# Nanobody substitutions against a Floccifex DUF1292 domain-containing protein

Target, a DUF1292 domain-containing protein from Floccifex: MSSVQIDTYTIIDGTGKPIEVALMDVFEKDGIQYASVSEIIEDEIQDDLYIYRCQNEGMDMTFEEIKSDEEFNEVVKYYMSFYGFD

Starting nanobody (VHH): QVQLQESGGGLVQAGGSLRLSCTASGRTISSFTMGWFRQAPGKDREFVAAIGGRGGRTDNAGSVKGRFTISRDNAKNTVYLQMNSLKPEDTAVYYCAATIVRVPTSEDVYPYWGQGTQVTVSS

The two are predicted to dock like this:
Amino acid sequence: MSSVQIDTYTIIDGTGKPIEVALMDVFEKDGIQYASVSEIIEDEIQDDLYIYRCQNEGMDMTFEEIKSDEEFNEVVKYYMSFYGFD
Amino acid sequence: QVQLQESGGGLVQAGGSLRLSCTASGRTISSFTMGWFRQAPGKDREFVAAIGGRGGRTDNAGSVKGRFTISRDNAKNTVYLQMNSLKPEDTAVYYCAATIVRVPTSEDVYPYWGQGTQVTVSS
Repeated sequence: MSSVQIDTYTIIDGTGKPIEVALMDVFEKDGIQYASVSEIIEDEIQDDLYIYRCQNEGMDMTFEEIKSDEEFNEVVKYYMSFYGFD
Repeated sequence: QVQLQESGGGLVQAGGSLRLSCTASGRTISSFTMGWFRQAPGKDREFVAAIGGRGGRTDNAGSVKGRFTISRDNAKNTVYLQMNSLKPEDTAVYYCAATIVRVPTSEDVYPYWGQGTQVTVSS
């Protein structure tokens, strides 16, 4: 059995609350890097995804909310085009 | 791309029941968050219910809690809205929507929508 390390981060949600997230995917669209993350509650990764802009900082990563509704919808649509293919 | 098509709408008397269906084509929807929204004449479109893809977690708007149930049949690539104890204020066009992100009450996070199906509840 392989040991897979899931990268975890603490980020500030839209209400100002710190939340713990697992990094689920990193992808690029139009030269901008994005991450999909899932919240971790009581050591369990939740089902729902959040999408943020992200930026590598050395060996770490920072996250920024996508503020434009148009950008958010385009990014979600793009990610859906390759996410979940069985 | 995913295409969504609602069906099952119609005229029903108050207190009655209807089941709406939303069948997807172009892609399987088993991993997607599926939602139902509705829009009455002259009003903003509002959230009704949503079901998550991976865990099957559901959310309902307070106004329909206990009366409407969202469910999915991944083998048929279909999501359902069972509507019981219907009231005249439930009269609206009902829309199916799909996303991959957190199950939210905001229509802004759903990039894919069906054309809608009319539900009319007579008194």

The target site combines a helical face (Asp69, Phe72, Asn73, Val76, Lys77, Tyr79, Met80, Tyr83), a loop and strand (Asp48 to Ile51), and the C-terminal tail (Gly84 to Asp86). Numbering is sequential along each chain and follows no antibody scheme.

All structures and outcomes here come from computational prediction, and none is measured. Each mutant is built on the current lead and compared with it. The first lead is the starting nanobody, which cannot be placed reliably on the target.

## The three CDR loops

With tryptophan in place of Arg27 in CDR1, the mutant scores below the starting nanobody. A flexible cation becomes a large aromatic ring, but neither design has a dependable binding mode, so no contact explains the difference.

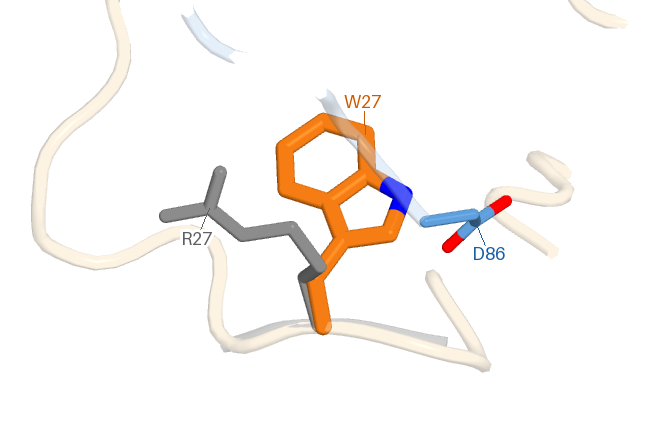
Tryptophan in place of Arg27 near target Asp86, with the old binder overlaid on the new pose (old side chain gray, new one orange, target residues blue). Dashes in these pictures mark polar contacts in a single prediction; a bond that most other predictions lack is treated as absent in the text.

Alanine in place of Pro111 in CDR3 underperforms in silico. Removing the proline ring may loosen the loop, although the complex is too uncertain to show this.

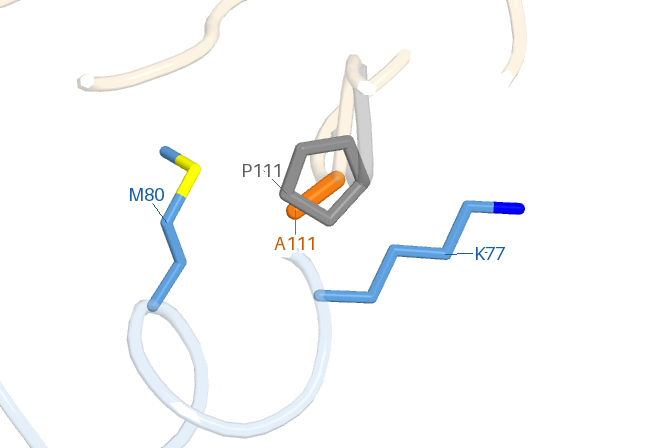
Alanine in place of Pro111 near target Lys77 and Met80, with the old binder overlaid on the new pose.

Predicted affinity is lower for a mutant with lysine in place of Thr33 (CDR1), asparagine in place of Val103 and glutamate in place of Pro111 (both CDR3). All three substitutions add polarity, but their effects cannot be separated, and the placement stays unresolved.

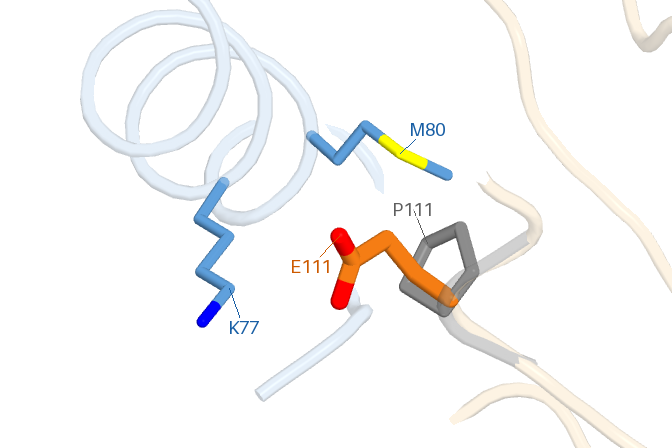
Glutamate in place of Pro111 near target Lys77 and Met80, with the old binder overlaid on the new pose.

Glycine in place of Ser31 and leucine in place of Phe32 (CDR1), with aspartate in place of Gly55 (CDR2), give a mutant that scores below the current lead. An added carboxylate might suit this acidic target poorly, but there are no trustworthy contacts to check. The starting nanobody remains the lead.

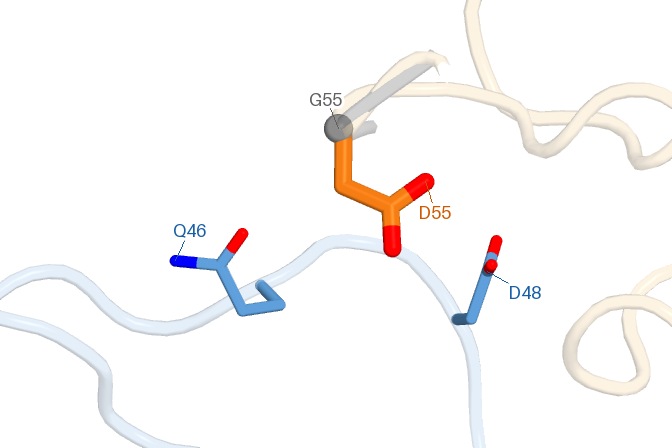
Aspartate in place of Gly55 near target Gln46 and Asp48, with the old binder overlaid on the new pose.

A mutant with phenylalanine in place of Arg54 (CDR2), tyrosine in place of Arg102 and histidine in place of Asp108 (both CDR3) greatly outperforms the start in silico and becomes the current lead. The complex is now well defined. Binder Phe54 rests against target Asp47, while Tyr102 lies against target Asp48 and forms a backbone-to-backbone hydrogen bond with target Leu49. Binder His108 meets target Asp69, and its backbone hydrogen-bonds to target Asn73. Removing a negative charge beside Asp69 plausibly helps, but the gain belongs to the three substitutions together.

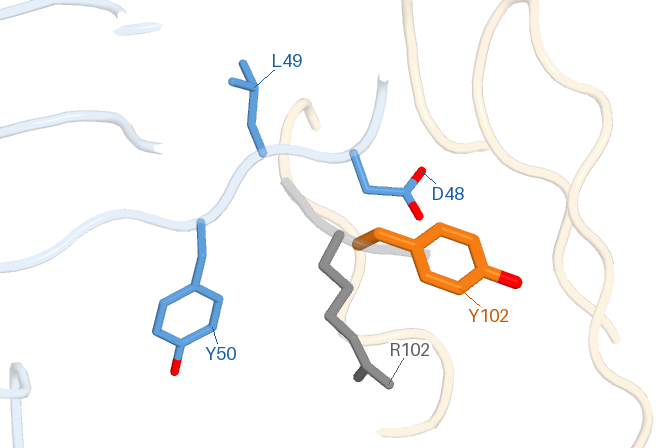
Tyrosine in place of Arg102, with target Asp48, Leu49 and Tyr50.

## The helical face and its flanks

Tyrosine in place of Pro111 lowers predicted affinity sharply. In the lead, this proline sits against target Val76, Lys77 and Met80, whereas the mutant has no reliable placement. Since alanine also fares worse here, bulk alone is an unlikely explanation. Proline probably supplies both a compact nonpolar surface and a constrained backbone.

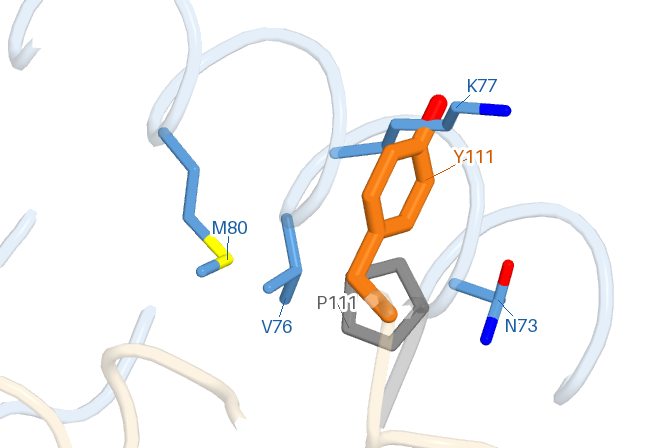
Tyrosine in place of Pro111, overlaid on the earlier design's pose, with target Asn73, Val76, Lys77 and Met80.

With lysine in place of Arg27, proline in place of Ala98 (CDR3) and histidine in place of Tyr102, the mutant scores far below the current lead. Its binding mode becomes uncertain. Beforehand, binder Arg27 touches target Gly84 and Phe85, Ala98 also touches Phe85, and Tyr102 pairs with the target's Leu49 backbone. Proline could distort the base of CDR3, but no single substitution can be blamed.

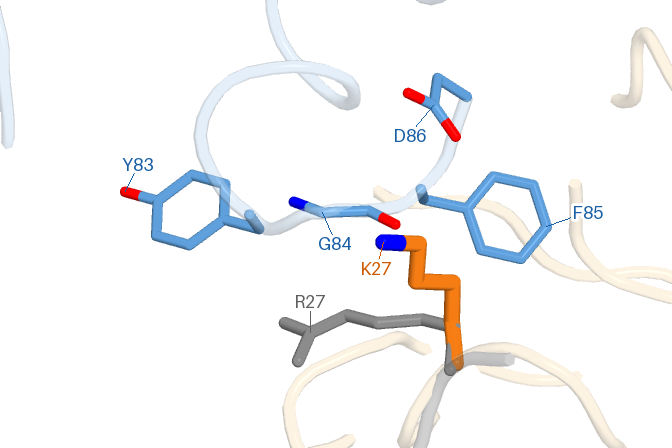
Lysine in place of Arg27, with target Tyr83, Gly84, Phe85 and Asp86.

Threonine in place of Arg57 in CDR2 underperforms in silico. The arginine forms a salt bridge with target Asp48, whereas the short, neutral threonine makes no persistent contact. Binder Val101 and Val103 also lose touch with target Tyr50, suggesting that the salt bridge helps hold CDR3 against the strand.

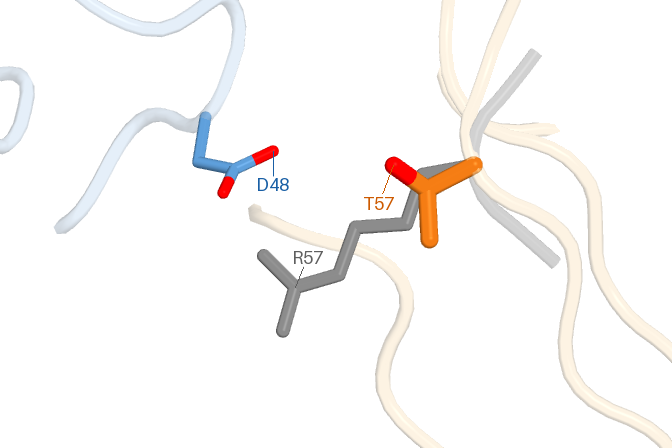
Threonine in place of Arg57, with target Asp48.

Predicted affinity is higher with phenylalanine in place of Tyr112 in CDR3, and this mutant becomes the current lead. Both rings lie against target Lys77, Met80 and Phe85. Phenylalanine gives up tyrosine's hydrogen bond to the Phe85 backbone and gains contact with target Asp86. The ring may settle better without its hydroxyl, making that hydrogen bond dispensable.

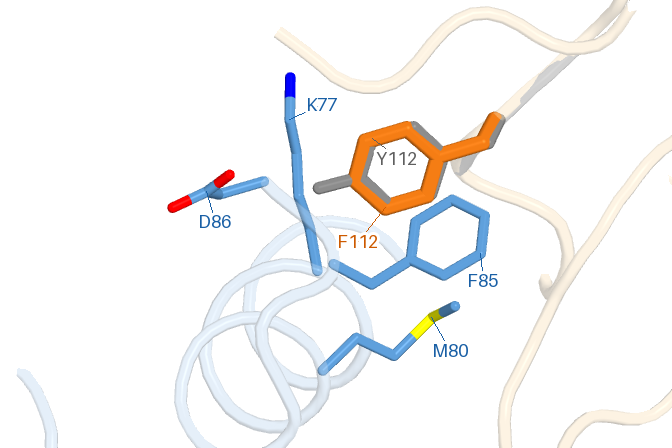
Phenylalanine in place of Tyr112, with target Lys77, Met80, Phe85 and Asp86.

## CDR3 and the neighbouring CDR2 edge

Tyrosine in place of Phe54, leucine in place of Val101 (CDR3) and tyrosine in place of His108 together lower predicted affinity markedly. The mutant lacks a dependable placement. In the lead, Phe54 only grazes target Asp47, but Val101 nestles among target Leu49, Tyr50, Ile51, Phe72 and Val76, and His108 lies against target Asp69 and Phe72. Crowding at either CDR3 position is plausible, though neither is tested alone.

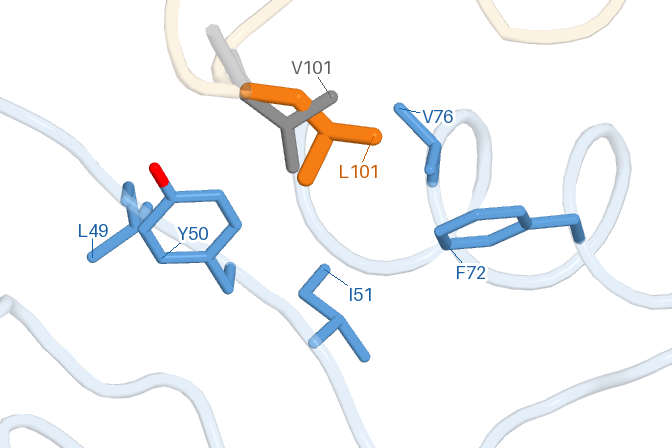
Leucine in place of Val101, with target Leu49, Tyr50, Ile51, Phe72 and Val76.

The mutant with lysine in place of Ile100 in CDR3 scores far below the current lead. Isoleucine occupies a hydrophobic patch formed by target Leu49, Tyr79, Met80 and Tyr83, and with lysine the complex is no longer well defined. Burying a charge there is probably costly, despite the target's overall acidity.

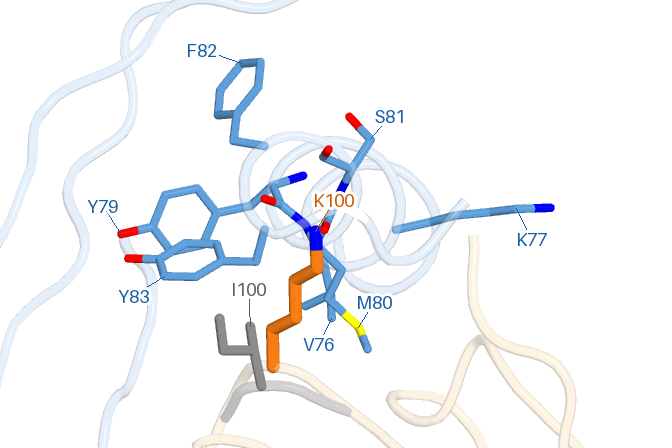
Lysine in place of Ile100, overlaid on the earlier design's pose, with target residues including Tyr79, Met80 and Tyr83.

A combination of valine in place of Ile100, aspartate in place of His108 and alanine in place of Pro111 underperforms badly in silico. No reliable binding mode remains. The substitutions trim the side chains facing target Met80 and return a carboxylate to the position beside target Asp69. Any of these could contribute.

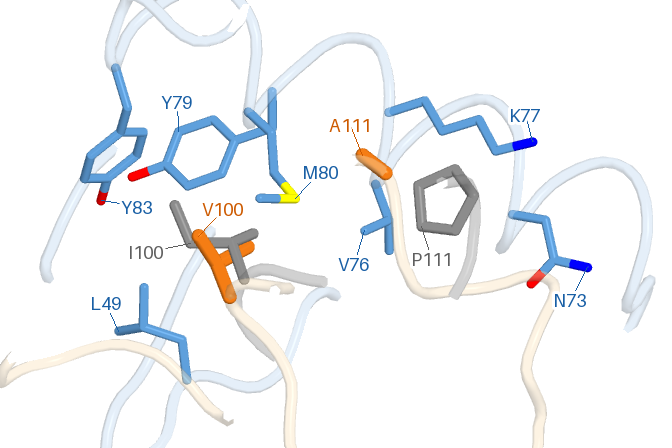
Valine in place of Ile100 and alanine in place of Pro111, with target residues including Leu49, Val76 and Met80.

Predicted affinity is much lower with tryptophan in place of Phe112. Phenylalanine fits against target Lys77, Met80, Phe85 and Asp86, while the tryptophan mutant cannot be positioned with confidence. The fused rings are probably too large for this space.

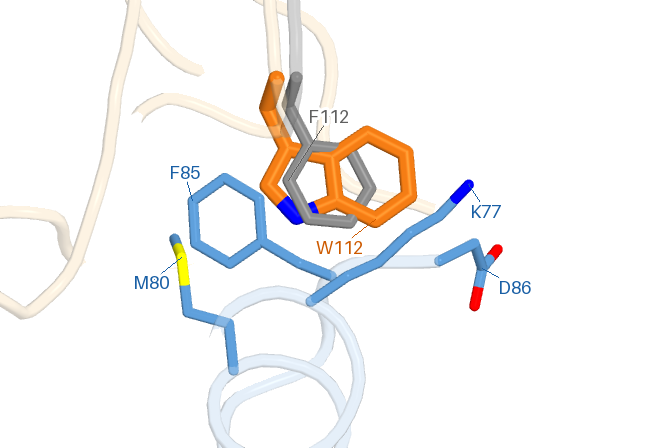
Tryptophan in place of Phe112, with target Lys77, Met80, Phe85 and Asp86.

Leucine in place of Phe54 scores about level with the current lead and is not carried forward. Leucine rests against target Asp47, which phenylalanine only brushes. This peripheral position appears not to need an aromatic ring.

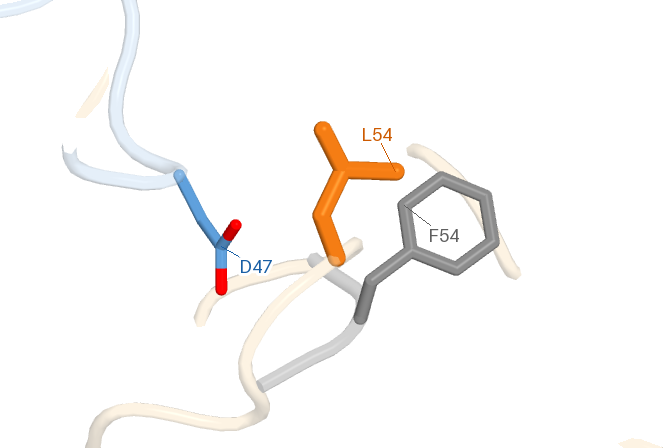
Leucine in place of Phe54, with target Asp47.

With threonine in place of Tyr102, the mutant falls far below the current lead in silico. Both residues touch target Asp48 and make the backbone hydrogen bond with target Leu49, so the contacts do not explain the loss. The broad ring may provide coverage or loop support that threonine cannot.

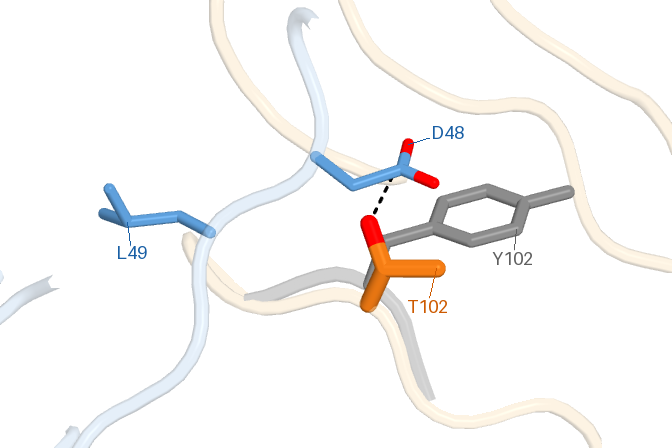
Threonine in place of Tyr102, with target Asp48 and Leu49.

## The target's C-terminal segment and helix

Histidine in place of Arg27 outperforms the current lead in silico and takes over as lead. Arginine hydrogen-bonds to the backbone of target Gly84. Histidine bonds instead to the backbone of target Tyr83 and lies against Tyr83, Gly84 and Phe85. A compact polar ring seems to suit the junction of helix and tail, and the earlier tryptophan result suggests that aromaticity alone is not enough.

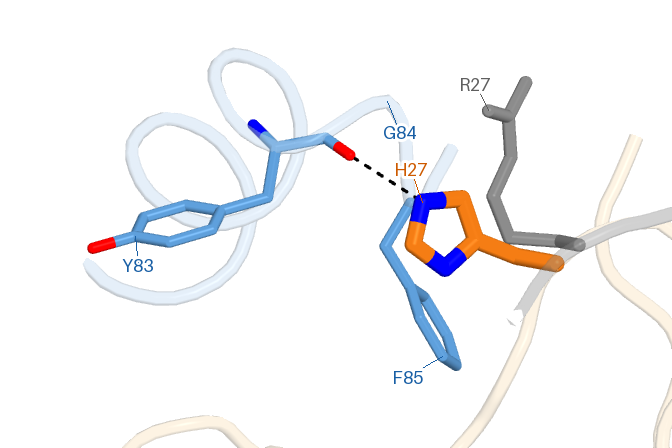
Histidine in place of Arg27, with target Tyr83, Gly84 and Phe85.

Valine in place of Ile100, glutamate in place of His108 and tyrosine in place of Phe112 yield a much lower predicted affinity. The placement becomes unreliable. In the lead, His108 hydrogen-bonds to target Asp69, which glutamate would tend to repel, and Ile100 covers the hydrophobic patch more fully than valine could. An earlier lead tolerates Tyr112, so suspicion falls mainly on the other two substitutions, without separating them.

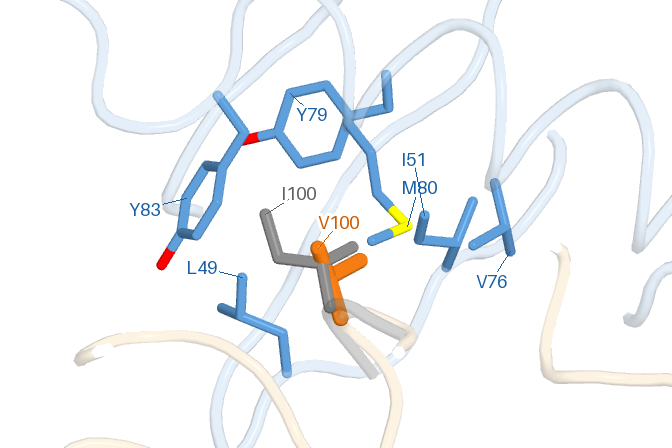
Valine in place of Ile100, with target residues including Leu49, Tyr79, Met80 and Tyr83.

The mutant with leucine in place of Phe112 scores far below the current lead. Leucine keeps contact with target Met80 but loses Lys77, Phe85 and Asp86. Elsewhere, binder Ala98 parts from target Phe85, Ile100 from target Leu49, and Val101 from target Val76. The phenyl ring therefore seems to help seat the whole CDR3 loop.

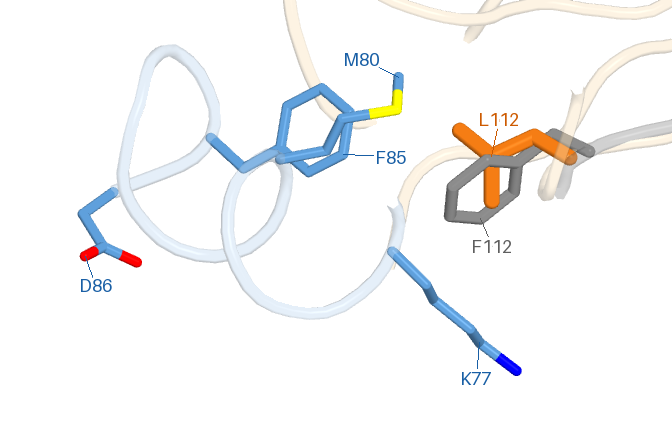
Leucine in place of Phe112, with target Lys77, Met80, Phe85 and Asp86.

## The overall interface

The best design carries His27, Phe54, Tyr102, His108 and Phe112. It scores far above the starting nanobody, and its interface is predicted with confidence.

Final nanobody: QVQLQESGGGLVQAGGSLRLSCTASGHTISSFTMGWFRQAPGKDREFVAAIGGFGGRTDNAGSVKGRFTISRDNAKNTVYLQMNSLKPEDTAVYYCAATIVYVPTSEHVYPFWGQGTQVTVSS

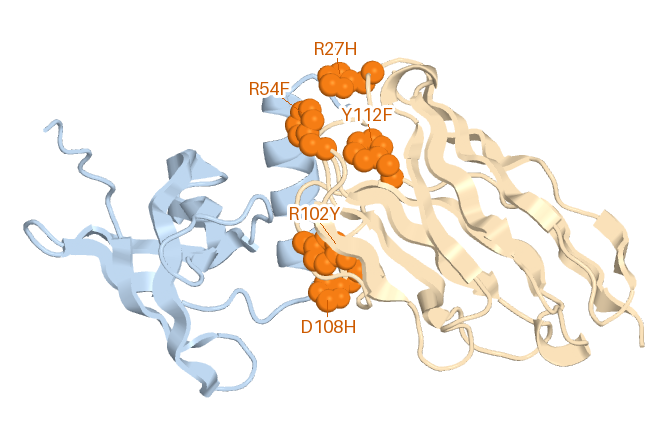
The whole final complex, with the target pale blue, the binder pale orange and side chains that differ from the start shown as orange spheres.

The predictions favor a largely nonpolar CDR3 spread across the target's helix and strand. Binder Ile100 and Val101 provide branched hydrophobic side chains at the centre, Pro111 lies on the helix, and Val103 and Val109 meet target Tyr50 and Phe72, respectively. Position 112 does best with phenylalanine, which joins binder Val2, Phe32 and Ala98 around target Phe85.

At the edges, the models favor Arg57 opposite target Asp48, tyrosine at binder position 102, and His27 beside the target's Tyr83 backbone. His108 appears to suit target Asp69, although it is never varied alone. Binder position 54 accepts either phenylalanine or leucine.

The predictions argue against a charge at binder position 100, replacing Pro111, shortening Arg57 or Tyr102 to threonine, and tryptophan or leucine at position 112. On the weaker evidence of combined substitutions, an acidic residue at position 108 is also best avoided.